Scientist: The target is a DUF4309 domain-containing protein from Bacillaceae: MKMKQRLSKAAAAATITGIAAFGFAPVAQFDTPAHAATSQETNSQSQTAVKNINEIYNAAVKGEVPRLTADFKIGKTLRQDVRNQFGPPPEGSSNNFDYYHAEMGHPGYAFGYDQNNVVNEIRYFGTNVERQTNLGSITQANLKKELGQPNFTGKVKGDGTTQTKYTYHAGAYDLEFIFDDTKTLNHVNLVEKP

The starting binder is a nanobody: AVQLQASGGGFVQPGGSLRLSCAASGFTVDKYNIGWFRQAPGKEREFVSAIGYIITGTYYADSVKGRFTISRDNSKNTVYLQMNSLRAEDTATYYCAAGKNFFVSFEEGYSYWGQGTQVTVSS

Modelled complex:
Amino acid sequence: MKMKQRLSKAAAAATITGIAAFGFAPVAQFDTPAHAATSQETNSQSQTAVKNINEIYNAAVKGEVPRLTADFKIGKTLRQDVRNQFGPPPEGSSNNFDYYHAEMGHPGYAFGYDQNNVVNEIRYFGTNVERQTNLGSITQANLKKELGQPNFTGKVKGDGTTQTKYTYHAGAYDLEFIFDDTKTLNHVNLVEKP
Amino acid sequence: AVQLQASGGGFVQPGGSLRLSCAASGFTVDKYNIGWFRQAPGKEREFVSAIGYIITGTYYADSVKGRFTISRDNSKNTVYLQMNSLRAEDTATYYCAAGKNFFVSFEEGYSYWGQGTQVTVSS
């Protein structure tokens, strides 16, 4: 069983280290000063993305989203239970969703409901500030590198644009990553598996 | 009975440090958002810092970020506010509070309030 090293660089790999399948071949030597600096920045971003992707996925397997400790259960918790604990959503809500926006370093969430006002979806928006430390670190490429090919891909309508949805099975749940483009993760959704 | 006891205030020169304590009884601090608010004479009470239960993490008003650090010691059922690099504008009565609302900065989200402890920063 191999460890997931990637990063061992050798020379690793490292940087020099390289891509595509195996180690770094042509680093050019890879090798130019600008290239090396870029590699270092890429490594830092990659480590941050790995941490954040795994935090999200590990929570999803348990029916949870990051940093939220409320004992809400998809398929059981009522809209009234959410509002009783959290207070009314401050900006109002749609018929199907309550939004609790981010503030400071406090991430944002939304709760979606079925026709019986039972929670059927939890959305995690991450933070508005320092977003690169959370959802801003995740791209389609690094997500696929860490979790593999999504179980499903699709398109959804977002705020004036078409968004790409990558769906991963996570225990009894589906975890949906919603991208505005190939580099911008907008939010993730946790829903029951169909 | 649920009680919060704020302590550790005092008189300090600019640039000095103080540590405030918020000791809880009747509930456990790791099951609530614990927030610090302050009120200077003639001003409205304002948010200073919180340690979150509902959404985990530590939170700071912009005016204190980088200078104040909130922490929790579950074995003593106490939350601390370490205040460094104190300034005259930090002079106020400091209150700790406990609640379960989603937002940590709104006074209305806190159900239990301690009595205040005075912090005075003056030359």

Where do they meet?

Colleague: Numbering each chain sequentially, the binder's CDR2 hydrogen-bonds to target R67 and T69, while its CDR3 rests against target F86, P90, Y100, H106 and Y109. Every structure and outcome here is computed rather than measured. Each variant is compared with its parent, the best design so far.

Scientist: Is N to E at position 101, in CDR3, tolerated without loss of affinity?

Colleague: No, predicted affinity falls. The asparagine only grazes target Q85, F86 and G87. The variant cannot be placed reliably, so the cause is unclear.

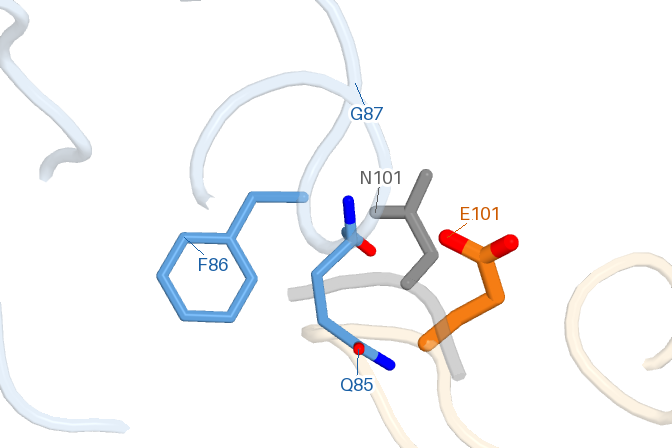
N to E at position 101 near target Q85, F86 and G87, with the old side chain gray, the new orange and the target blue. Throughout, dashed lines are the polar contacts of just the one model drawn; only those that persist from model to model count as bonds in the text.

Scientist: Does F to W at position 102, in CDR3, leave affinity intact?

Colleague: No, modelled affinity drops. Tryptophan still lies against target F86, Y100, H106 and Y109, but loses the backbone hydrogen bonds to F86 and H106. Its larger ring may displace the backbone.

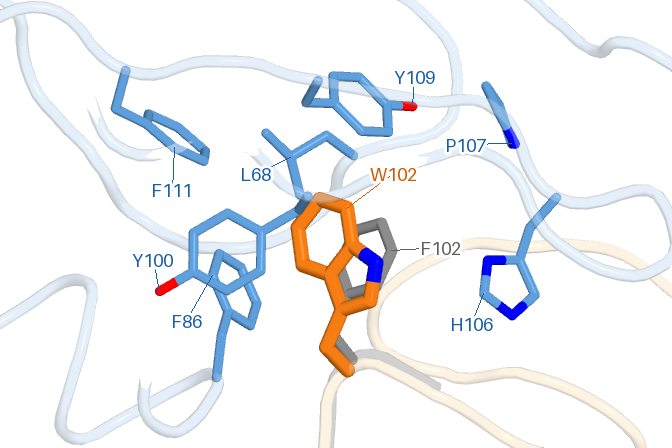
F to W at position 102 among target F86, Y100, H106 and Y109, with the parent overlaid on the new pose.

Scientist: How would you categorise F to Y at position 102?

Colleague: As about neutral for predicted affinity, so phenylalanine stays. Tyrosine preserves the packing and trades the backbone hydrogen bond with target F86 for bonds to the backbone of target Y100 and P107. These changes may cancel.

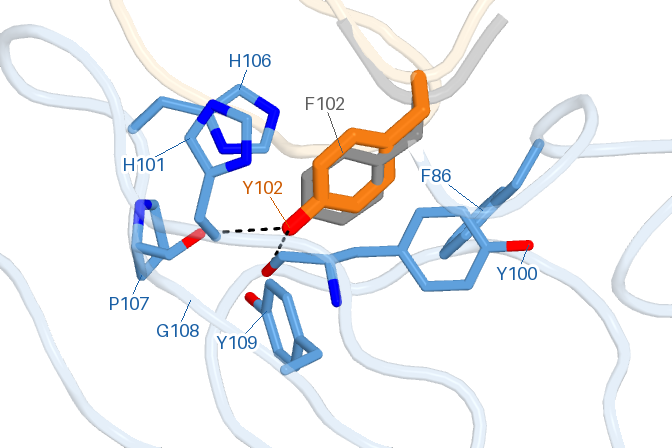
F to Y at position 102 near target F86, Y100 and P107.

Scientist: Is I to E at position 54, in CDR2, tolerated?

Colleague: No, predicted affinity falls sharply. Isoleucine touches target F86 while its backbone hydrogen-bonds to target T69. The variant has no dependable pose, but burying a charge beside an aromatic ring is probably costly.

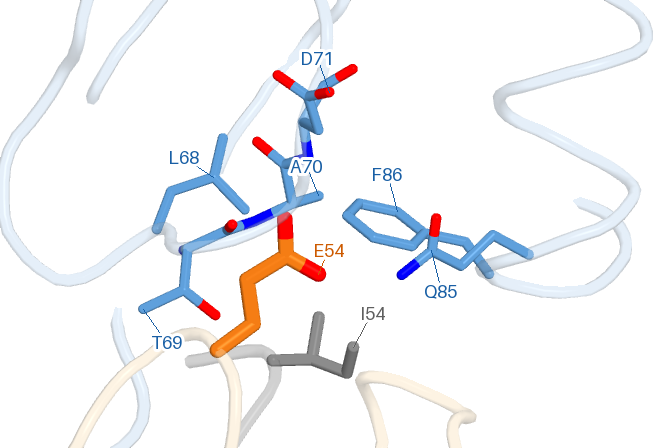
I to E at position 54 near target T69 and F86, overlaid on the parent's pose.

Scientist: Does I to V at position 55, in CDR2, leave affinity unchanged?

Colleague: No, computed affinity actually increases, and this becomes the parent. Valine keeps contact with target H106, P107 and Y109 but gives up L68. The shorter hydrophobic side chain may fit more comfortably.

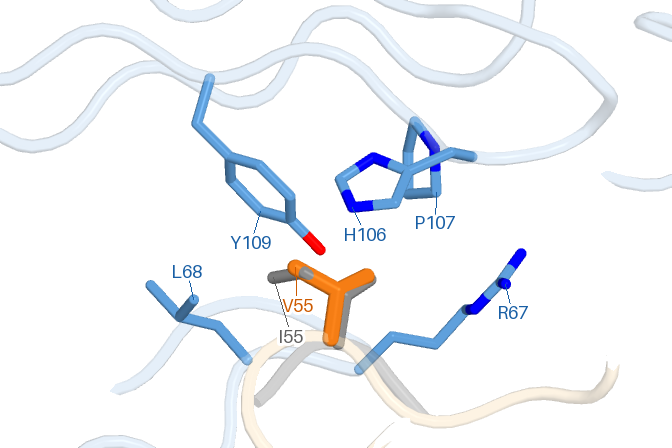
I to V at position 55 near target L68, H106, P107 and Y109.

Scientist: Categorise Y to F at position 59, in CDR2, together with F to D at position 103, in CDR3.

Colleague: Affinity-reducing, by prediction. Binder position 59 loses its hydrogen bond to target R67 and contact with G105. Position 103 abandons target P90, Y100 and H101 and brings negative charge near target E103. The pose shifts, and binder S105 loses its bond to that glutamate. Either edit could be responsible.

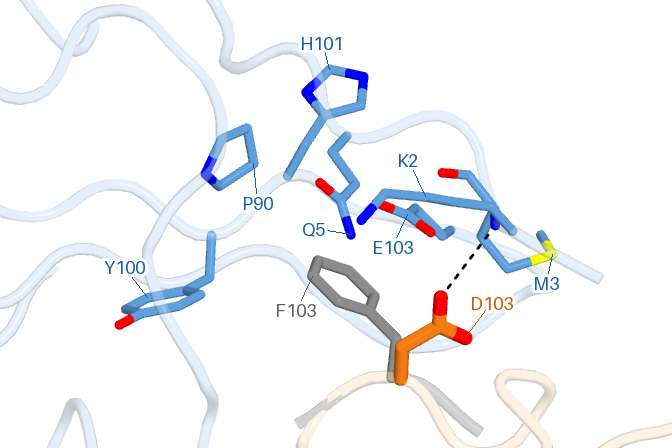
F to D at position 103 near target P90, Y100, H101 and E103.

Scientist: Is N to R at position 101 tolerated?

Colleague: Yes, and predicted affinity even improves, so arginine is carried forward. Where asparagine merely brushes the surface, arginine lies along target F86 and G87 and hydrogen-bonds to the backbone of target N84. Its reach and positive charge may both help.

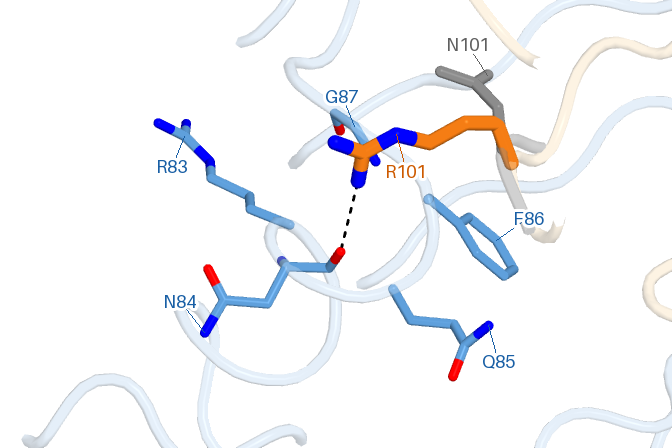
N to R at position 101 near target N84, F86 and G87.

Scientist: Does G to S at position 109, in CDR3, leave affinity as it is?

Colleague: No, modelled affinity rises, and serine joins the parent. Neither residue consistently touches the target, and binder R101 loses its bond to target N84, so the contacts don't explain the gain. Serine might make the loop less flexible.

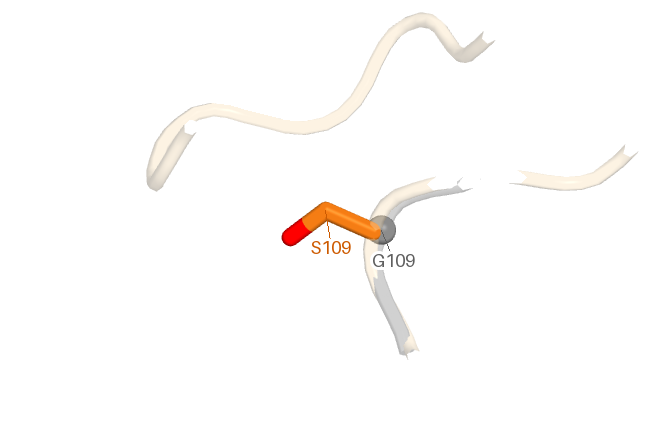
G to S at position 109, with the parent overlaid on the new pose and no target residue close enough to draw.

Scientist: Categorise I to V at position 54 with F to S at position 106, in CDR3.

Colleague: The pair is predicted to enhance affinity, and both edits are kept. Valine preserves the contacts with target T69 and F86, serine gives up phenylalanine's contact with target M3, and binder V55 now touches target R67. This variant alone cannot separate their contributions.

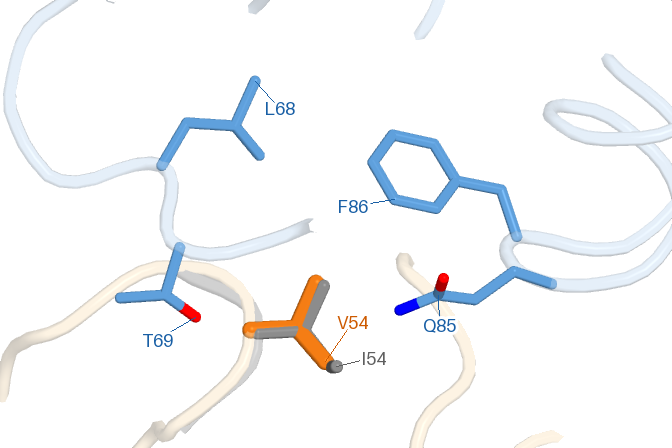
I to V at position 54 near target T69 and F86.

Scientist: Is T to E at position 56, in CDR2, tolerated alongside R to Y at position 101?

Colleague: No, predicted affinity is reduced. Glutamate retains the backbone hydrogen bonds to target R67, and tyrosine meets target F86 and G87 as arginine does. The contacts reveal neither the cause nor the edit responsible.

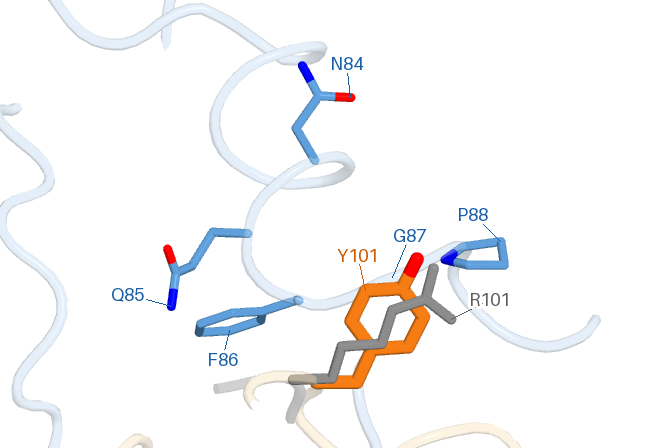
R to Y at position 101 near target F86 and G87.

Scientist: Does F to D at position 103, on its own, leave affinity intact?

Colleague: No, computed affinity drops steeply. The ring's packing against target P90, Y100 and H101 disappears, and aspartate finds no lasting contact. Binder Y53 and V54 also lose backbone bonds to target T69, while new bonds to target D71 and Q85 apparently fail to compensate. This patch seems to need a hydrophobic partner.

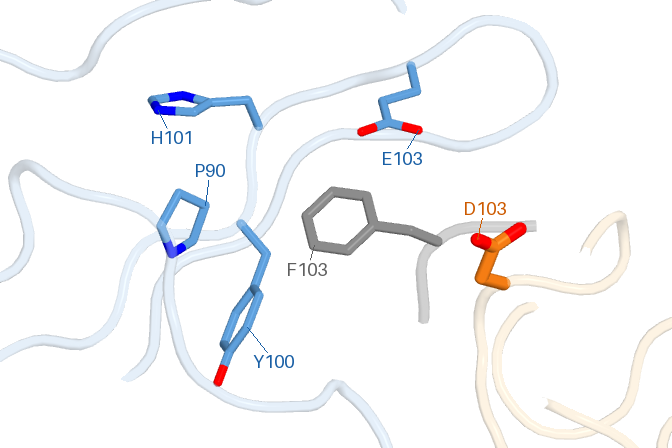
F to D at position 103 beside target P90, Y100, H101 and E103.

Scientist: Categorise G to K at position 57, in CDR2, with S to D at position 105, in CDR3.

Colleague: Strongly affinity-reducing in the predictions, with no trustworthy pose. In the parent, glycine skims target R67, while serine hydrogen-bonds to target E103 and touches M104. Each edit could bring like charges together, but neither is isolated.

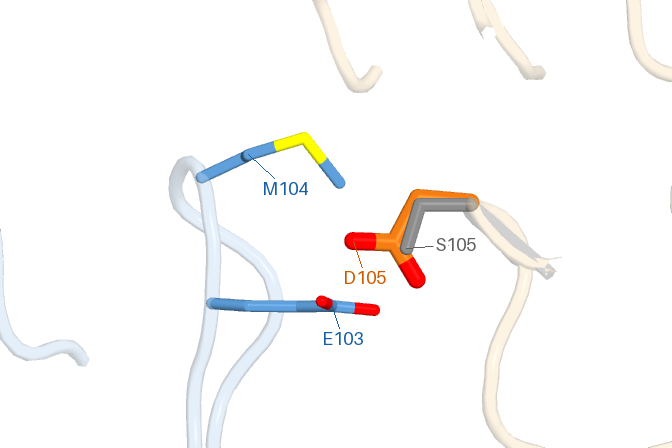
S to D at position 105 near target E103 and M104, overlaid on the parent's pose.

Scientist: Is going back from V to I at position 54 tolerated?

Colleague: Yes, with predicted affinity about unchanged, so valine stays. Both make the same contacts with target T69 and F86. This suggests that serine at binder position 106 supplies the earlier pair's gain.

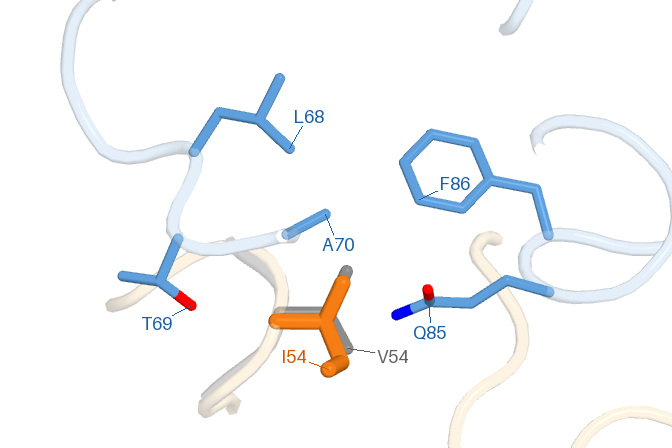
V to I at position 54 near target T69 and F86.

Scientist: Does V to I at position 54 with R to Y at position 101 leave affinity intact?

Colleague: No, modelled affinity drops. Both positions keep their contacts, though binder V55 loses touch with target R67. Since isoleucine alone is about neutral, tyrosine is the likely cause, perhaps because it lacks arginine's charge or flexibility.

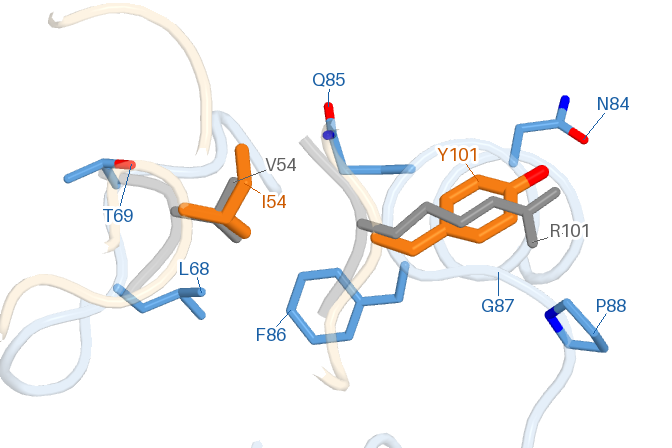
V to I at position 54 and R to Y at position 101 near target T69, F86 and G87.

Scientist: Categorise Y to T at position 53, in CDR2.

Colleague: It is expected to reduce affinity. The backbone hydrogen bond to target T69 survives, but the packing against that residue goes. Threonine is probably too short to replace the ring.

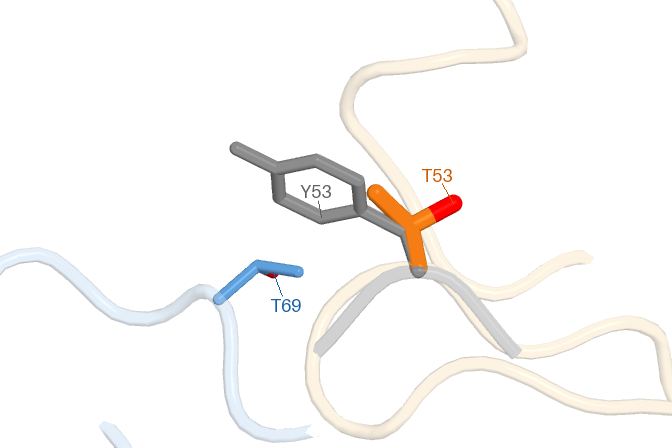
Y to T at position 53 beside target T69.

Scientist: Is T to D at position 56 tolerated with S to I at position 105?

Colleague: No, predicted affinity declines. Aspartate keeps the backbone bonds to target R67 and adds packing there, and binder R101 regains its bond to target N84. Isoleucine touches target E103 and M104 but cannot make serine's hydrogen bond. That loss may matter, though either edit could contribute.

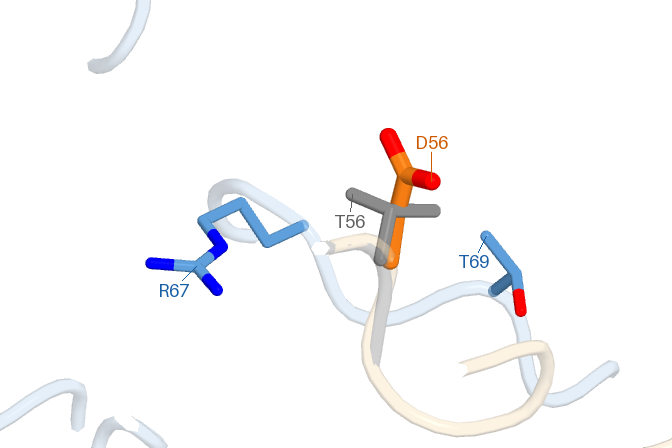
T to D at position 56 near target R67 and T69.

Scientist: Which design comes out best overall?

Colleague: The one carrying V54, V55, R101, S106 and S109. It has a confidently modelled interface and is predicted to bind far better than the start: AVQLQASGGGFVQPGGSLRLSCAASGFTVDKYNIGWFRQAPGKEREFVSAIGYVVTGTYYADSVKGRFTISRDNSKNTVYLQMNSLRAEDTATYYCAAGKRFFVSSEESYSYWGQGTQVTVSS

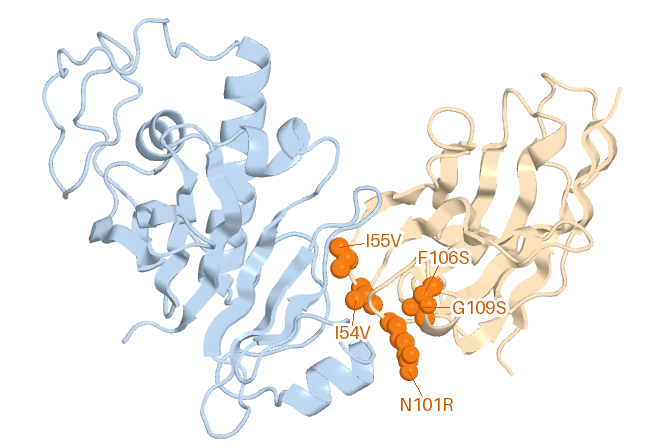
The whole complex, target pale blue and binder pale orange, with side chains that differ from the start as orange spheres.

Scientist: What does this target want from a binder?

Colleague: In CDR2, the predictions favor a backbone hydrogen-bonded to target R67 and T69, with tyrosine at binder position 53, valine or isoleucine at 54, and valine at 55. In CDR3, they favor phenylalanine or tyrosine at 102 and phenylalanine at 103, gathered around target Y100, plus arginine at 101 against target F86 and G87. Serine is preferred at binder position 109 and probably 106, although neither steadily touches the target.

They disfavor acidic residues at binder positions 54, 101 and 103, tryptophan at 102, threonine at 53, and probably tyrosine at 101. On the weaker evidence of paired edits, they also favor keeping binder Y59 and S105 as hydrogen-bond partners for target R67 and E103, and avoiding like charges beside those two target residues.